The target is a bacterial PadR family transcriptional regulator.

Target sequence: MPRSRLGELEEQVLLTVLRLGGESYAVPVARELGRLTAREVSPATAYMVLRRLEGRGLLVSSVGTPAPERGGRPRRFYRVVDEQALPALRESRNAMLALWDGLEARLGPS

Starting binder sequence: MSLKEIHEKAISKLEDALESFENGEITFEEFWLDLAKAEEAFSKEEEAYEAENPSEETEKEMIKYIAKFMNKMDEVSDKALALQ

Predicted structure:
């Protein structure tokens, strides 16, 4: 099957996992994404997107235990598969940069 | 199978795992393995449902049931931890 383009939320979640060190689970992903985008992102939404990204081969998952200060419950961790994820992210970034090319002046100073 | 039926089946698996642990039928480690299996099955069944019924309405309904499943996971996990 031809590779489909990342959706906006898929790209955001994938980037968020990378920002968290390349491996994470639904709760901190939702928290960090919400913090950075100034929007409420539920853990259930993050979970659904993480599963979709795994189904596309961009993440892999395993059950692990978070650090002790987080309660110690096993969680399904998702790790970025760099070989698949980074080209997809590069494609998305490059397309957006091409669309912005020549338009920055219209936004005005900072 | 409807999303409601997929959800009800998933919840039943979580409750069964907790009951088995409370009764001494499985170990603490086996309990966590059963939860992981329930989560995987739930996810696969929802993905199959979405593939056959793609829509924004399906996504909204899926998010609702995922939230309920995650809350039940937390509930059964807390109860099992309290018994350790």
């Amino acid at each position: 099957m031809p590779r489909s383009r990342l959706g906006e939320l898929e790209e955001q979640v994938l980037l968020t996992v990378l920002r968290l060190g390349g491996e994470s689970y639904a709760v901190p992903v939702a928290r960090e994404l919400g913090r950075l985008t100034a929007r409420e992102v539920s853990p259930a939404t993050a979970y659904m997107v993480l599963r979709r990204l795994e189904g596309r081969g961009l993440l892999v998952s395993s059950v692990g235990t978070p650090a002790p200060e987080r309660g110690g419950r096993p969680r399904r961790f998702y790790r970025v598969v760099d070989e698949q994820a980074l080209p997809a992210l590069r494609e998305s970034r490059n397309a957006m940069l091409a669309l912005w090319d020549g338009l920055e002046a219209r936004l005005g100073p900072s | 199978m409807s999303l409601k039926e997929i959800h009800e089946k998933a919840i039943s698996k979580l409750e069964d795992a907790l009951e088995s642990f409370e009764n001494g039928e499985i170990t603490f480690e086996e309990f966590w393995l059963d939860l992981a299996k329930a989560e995987e099955a739930f996810s696969k069944e929802e993905e199959a449902y979405e593939a056959e019924n793609p829509s924004e309405e399906t996504e909204k309904e899926m998010i609702k049931y995922i939230a309920k499943f995650m809350n039940k996971m937390d509930e059964v996990s807390d109860k099992a931890l309290a018994l350790q």

All structures and changes in binding described here are computed predictions, not laboratory measurements.

What does S43Y+I66L+M70V do to the starting binder? Its Ser43, on helix 2, hydrogen-bonds to target Tyr47 and lies against Arg51. On binder helix 3, Ile66 contacts target Ala44, Tyr47 and Met48, while Met70 covers target Pro43 and Ala44.

Result: Predicted binding is reduced, and the starting design remains the parent sequence. The mutant cannot be placed reliably on the target, so its contacts are unknown. Added bulk at 43 or altered shapes at 66 and 70 could be responsible.

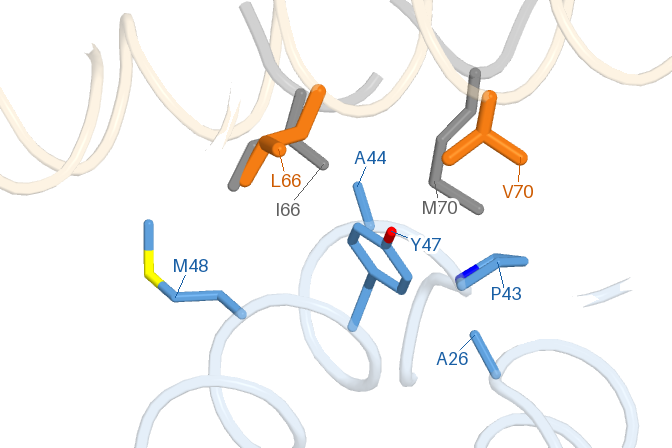
Edits I66L and M70V near target Pro43, Ala44, Tyr47 and Met48, with old side chains gray, new ones orange and target residues blue. Here and below, any dashes link polar atoms that lie close in one sampled model; the discussion ignores those that don't recur across predictions.

How does S43E+M70F fare? It replaces the binder's hydroxyl partner for target Tyr47 with an acid, and the methionine over target Pro43 and Ala44 with an aromatic ring.

Result: The mutant is predicted to bind worse and is dropped. No dependable complex emerges. Glutamate may be too long, or phenylalanine too rigid, but their effects cannot be separated.

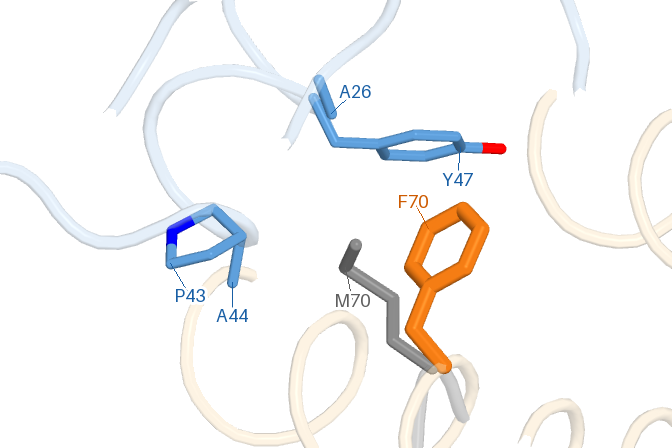
M70F overlaid on the parent's pose, beside target Ala26, Pro43, Ala44 and Tyr47.

What follows from A36G+I66Y+L81M? Binder Ala36 grazes target Val63 and Arg76, binder Ile66 rests against target Ala44, Tyr47 and Met48, and binder Leu81 just reaches target Arg73.

Result: This is a predicted loss, so the parent sequence stays. The binding geometry is uncertain. Glycine tends to loosen helices, and tyrosine may crowd the space that isoleucine fills.

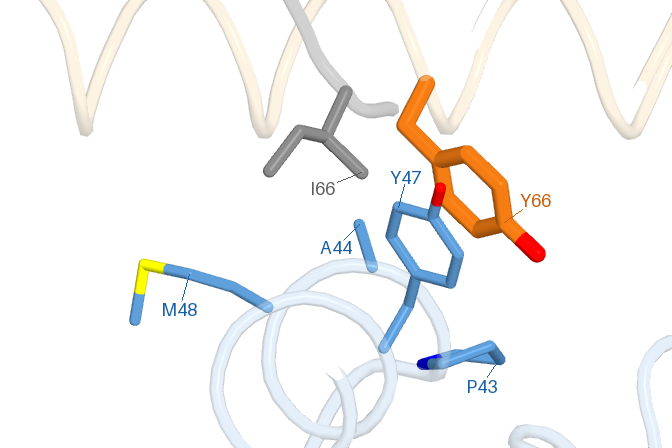
I66Y with target Pro43, Ala44, Tyr47 and Met48.

What does M70V do alone? Only the binder side chain covering target Pro43 and Ala44 changes.

Result: The mutant is less likely to bind, by the model, and is discarded. It finds no well-defined position on the target. Valine is short, branched and less suited to helices, which suggests that methionine's reach and flexibility matter beyond its being hydrophobic.

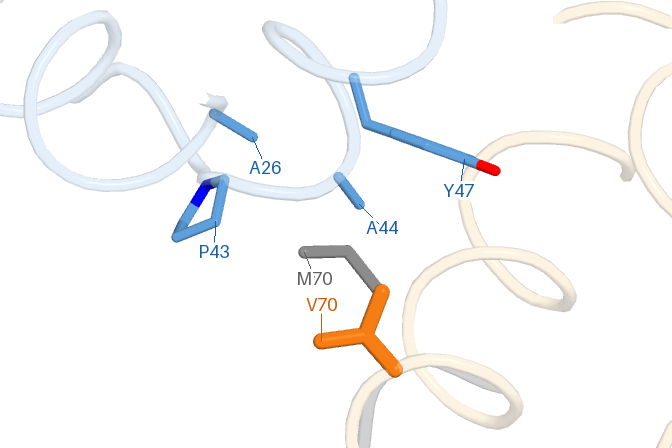
M70V with target Ala26, Pro43, Ala44 and Tyr47.

How does A67R affect the design? Binder Ala67, on helix 3, makes only glancing contact with target Ala44.

Result: Predicted affinity is lower, and alanine is kept. There is no trustworthy complex to inspect, but a long, charged side chain may fit poorly beside this nonpolar patch.

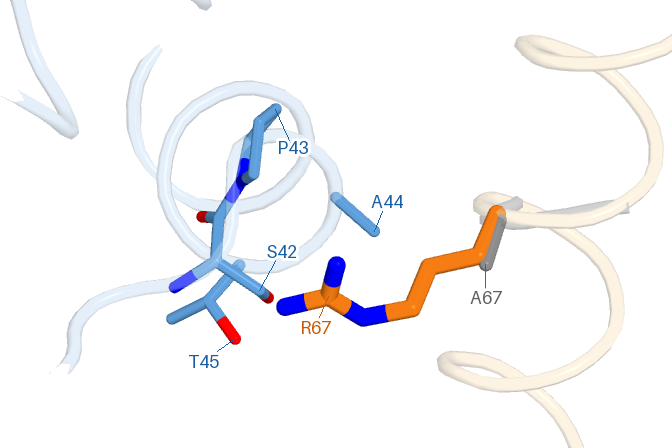
A67R superimposed on the parent's pose, near target Ser42, Pro43, Ala44 and Thr45.

What happens with I63T+M70H? Binder Ile63 leans on target Met48, and binder Met70 on target Pro43 and Ala44.

Result: Predicted binding is reduced, and neither edit is retained. The mutant's placement is unresolved. Both edits put more polar groups against a nonpolar surface, which plausibly makes burying it less favorable.

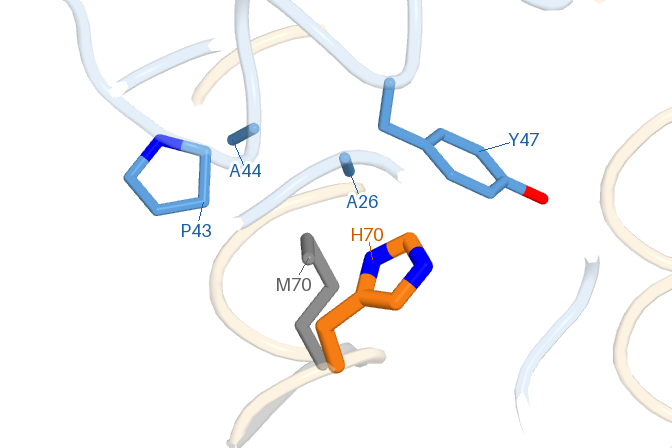
M70H laid onto the parent's pose, with target Ala26, Pro43, Ala44 and Tyr47.

What is the effect of I66R+D74E+S77D? Binder Ile66 meets target Ala44, Tyr47 and Met48. Binder Asp74 forms salt bridges with target Arg73 and Arg75, and binder Ser77 lies against that same Arg73.

Result: The mutant is predicted to bind worse, leaving the parent sequence in place. Its contacts cannot be read reliably. Burying a charge at 66 is a possible cost, although the other edits may contribute.

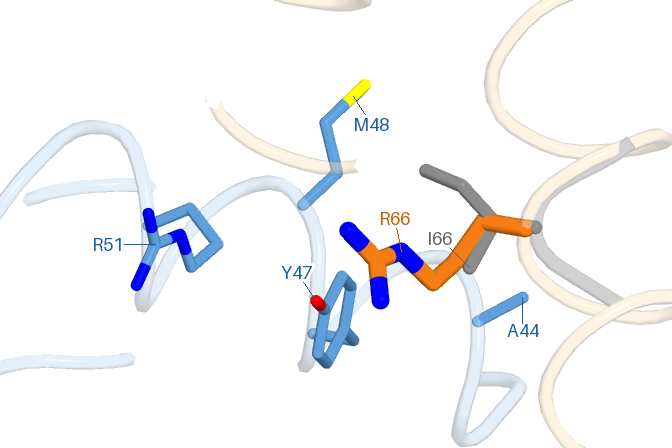
I66R overlaid on the parent's pose, among target Ala44, Tyr47, Met48 and Arg51.

What does D78Y change? Binder Asp78, toward the end of helix 3, forms a salt bridge with target Arg73.

Result: There is a large predicted gain, and this mutant becomes the parent sequence. The salt bridge is gone and Tyr78 only brushes target Arg75, so the contacts do not explain the improvement, though it belongs to this edit alone.

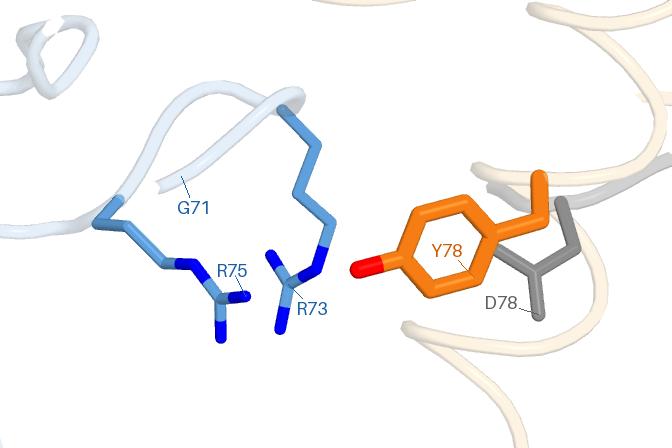
D78Y with target Gly71, Arg73 and Arg75.

How does the new parent respond to E39V+E59S? Binder Glu39, on helix 2, hydrogen-bonds to target Tyr47 and pairs with Arg76, lying against both. Binder Glu59, on helix 3, touches target Met48 and forms a salt bridge with Arg52.

Result: Predicted affinity is far lower, and the mutant is set aside. The binder docks differently, with Val39 against target Ala44 and Ser59 hydrogen-bonded to target Arg51. Removing both acids may release the charge pairs that orient it.

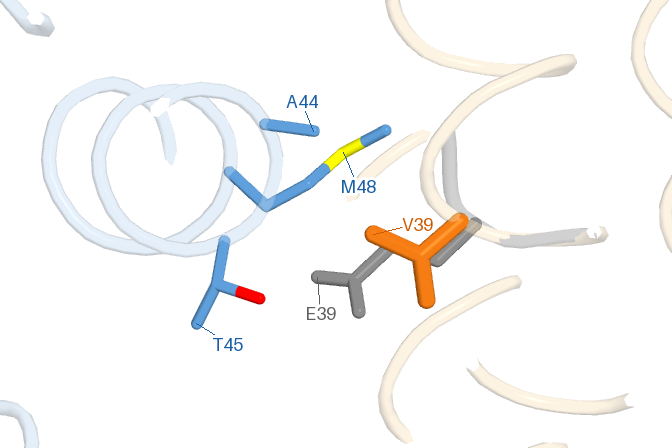
E39V with the old binder laid onto the new pose, near target Ala44, Thr45 and Met48.

What comes of E40K+M70L? Binder Glu40 forms a salt bridge with target Arg76, while binder Met70 still covers target Pro43 and Ala44.

Result: The predicted loss is large, so the parent sequence is kept. No convincing bound arrangement appears. Lysine could repel target Arg76, and leucine may lack methionine's reach.

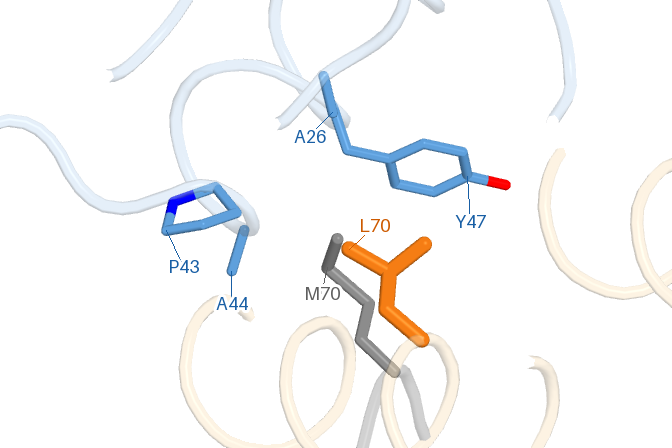
M70L beside target Ala26, Pro43, Ala44 and Tyr47.

How does S43D+E46L compare with the parent sequence? Binder Ser43 now hydrogen-bonds to target Tyr47 and Arg51, whereas Glu46, a turn along the same binder helix, has no lasting target contact.

Result: Predicted binding is improved, and both edits are carried forward. Asp43 keeps the hydrogen bond to target Tyr47 and nestles against it and Arg51, which binder Leu46 lightly touches. Binder Glu39 loses its contact with target Arg76. A short acid may suit the space beside target Arg51, and leucine may steady the helix, but neither edit is tested alone.

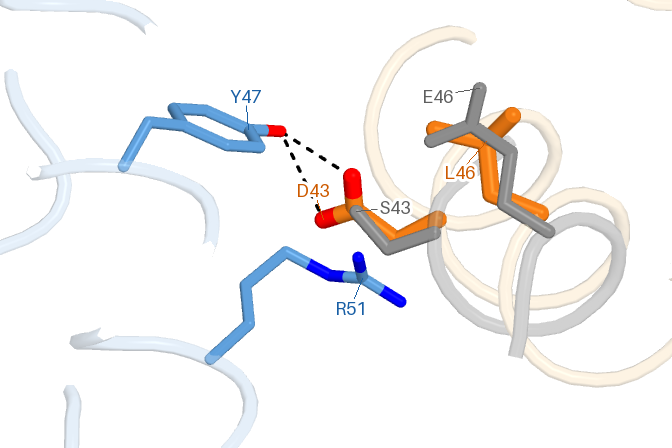
S43D+E46L with target Tyr47 and Arg51.

What does E39D+E50L+L81V do? Binder Glu39 hydrogen-bonds to target Tyr47, binder Glu50 pairs with target Arg52, and binder Leu81 skims target Gly71 and Gly72.

Result: The mutant is far less likely to bind, by the model, and is dropped. Asp39 trades the hydrogen bond for a salt bridge with target Arg76, while Leu50 and Val81 only graze target Met48 and Gly71, respectively. Binder Leu35 gains contact with target Pro74 and binder Met62 with target Met48, but binder Asp43 no longer lies snugly against target Tyr47. Losing the charge pair with target Arg52 may be part of the cost.

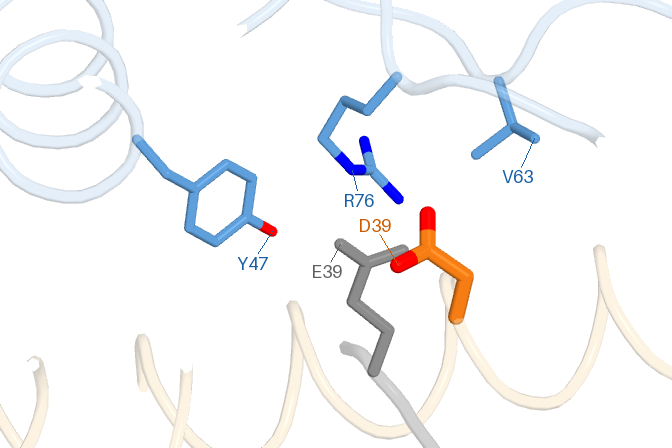
E39D with target Tyr47, Val63 and Arg76.

What happens with D43Y+E47A+D74I? Binder Asp43 hydrogen-bonds to target Tyr47 and lies along Arg51, which binder Glu47 just reaches. Binder Asp74 forms a salt bridge with target Arg73.

Result: Predicted binding is greatly reduced, and the parent sequence stands. The model settles on no clear complex. Each edit removes an acid near a target arginine, so weaker charge complementarity is a reasonable guess, perhaps with crowding at 43.

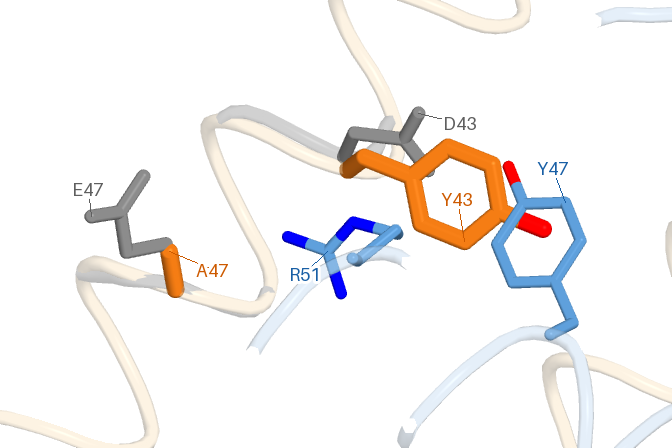
D43Y and E47A superimposed on the parent's pose, beside target Tyr47 and Arg51.

How does K44A+I66F fare? Binder Lys44 has no consistent partner on the target, while binder Ile66 sits among target Ala44, Tyr47 and Met48.

Result: The mutant is predicted to bind much worse and is not kept. Its docking is uncertain. Crowding by phenylalanine seems the likelier cause, since position 66 faces the target, but an effect of K44A cannot be excluded.

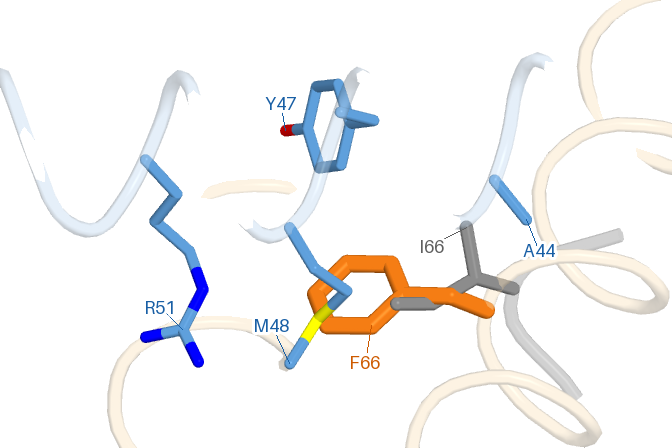
I66F among target Ala44, Tyr47, Met48 and Arg51.

What is the effect of E47S? In the parent sequence, binder Glu47 makes only marginal contact with target Arg51.

Result: Predicted binding is essentially unchanged, and the parent keeps Glu47. Ser47 hydrogen-bonds to target Arg51, so one polar contact may simply substitute for another, with binder Asp43 still supplying negative charge nearby.

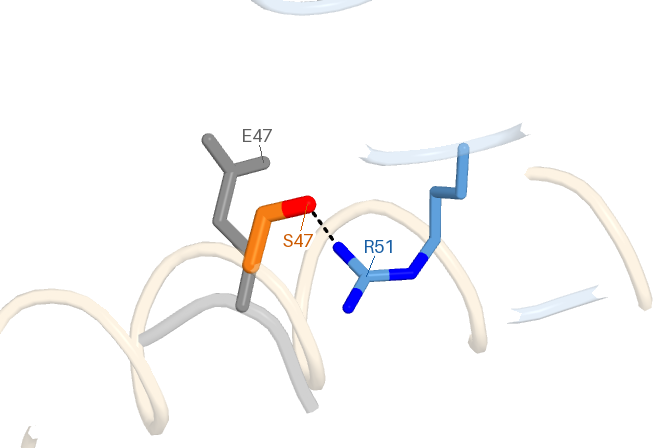
E47S beside target Arg51.

What follows from F28Y+A36V+E39Q, all on binder helix 2? Phe28 and Ala36 have no persistent target contacts, and Glu39 hydrogen-bonds to target Tyr47.

Result: Predicted affinity is higher, and the mutant becomes the parent sequence. Tyr28 hydrogen-bonds to the backbone of target Gly72, Val36 fits against target Val63 and Pro74, and Gln39 only brushes target Tyr47. Binder Trp32 gains contact with target Val63, Gly64 and Thr65, while binder Ile66 parts from target Tyr47. The added hydroxyl and nonpolar bulk probably seat helix 2 better on the target's strand and loop, though no single edit can be credited.

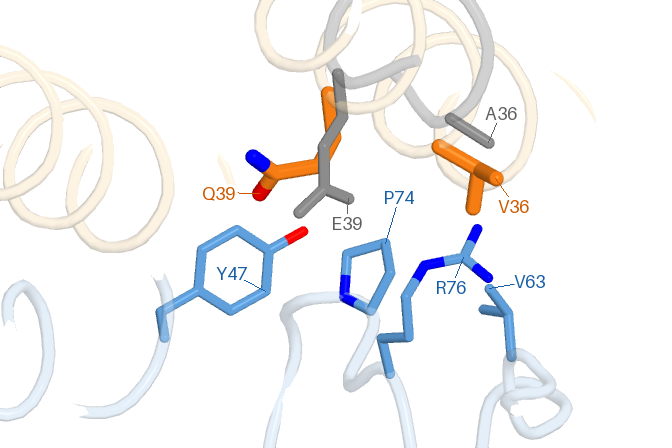
A36V and E39Q with target Tyr47, Val63, Pro74 and Arg76.

The best design overall carries F28Y+A36V+E39Q+S43D+E46L+D78Y and is predicted to bind far better than the starting binder.

Final binder sequence: MSLKEIHEKAISKLEDALESFENGEITYEEFWLDLVKAQEAFDKELEAYEAENPSEETEKEMIKYIAKFMNKMDEVSYKALALQ

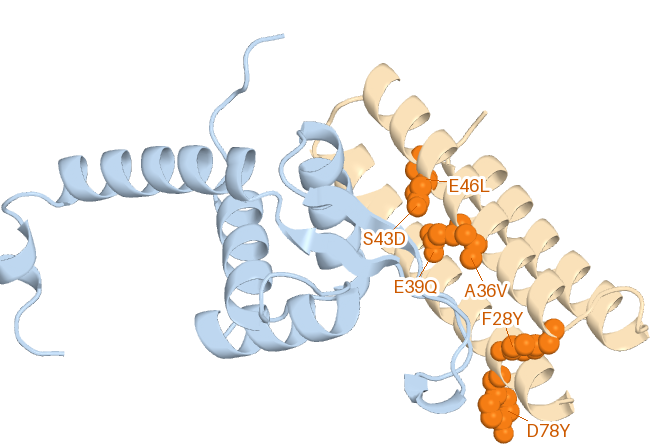
The final complex, with the target pale blue, the binder pale orange and side chains that differ from the start as orange spheres.

Against this target, the predictions favor a binder that covers two largely nonpolar patches and offers acids to the surrounding arginines. On binder helix 3, Ile63, Ile66 and Met70 cover the target helix bearing Pro43, Ala44, Tyr47 and Met48. Every mutant that alters these binder positions shows a predicted loss, although only M70V is tested alone. On binder helix 2, the favored arrangement has aromatic Trp32 and aliphatic Leu35 and Val36 against the patch around target Val63 and Pro74, with binder Tyr28 hydrogen-bonding to the target's loop.

Around these patches, the final model pairs binder Glu40 with target Arg76, binder Asp43 and Glu47 with target Arg51, binder Glu50 and Glu59 with target Arg52, and binder Asp74 with target Arg73. Not every acid is needed: serine serves about as well at binder position 47, glutamine is accommodated at 39, and tyrosine is strongly favored over aspartate at 78.

The predictions argue against valine at binder position 70 and arginine at 67. With less certainty, because the edits come in combination, they also discourage aromatic or charged side chains at 66, polar ones at 63 and 70, tyrosine at 43, a positive charge at 40, and removing the acids at 50, 59 and 74.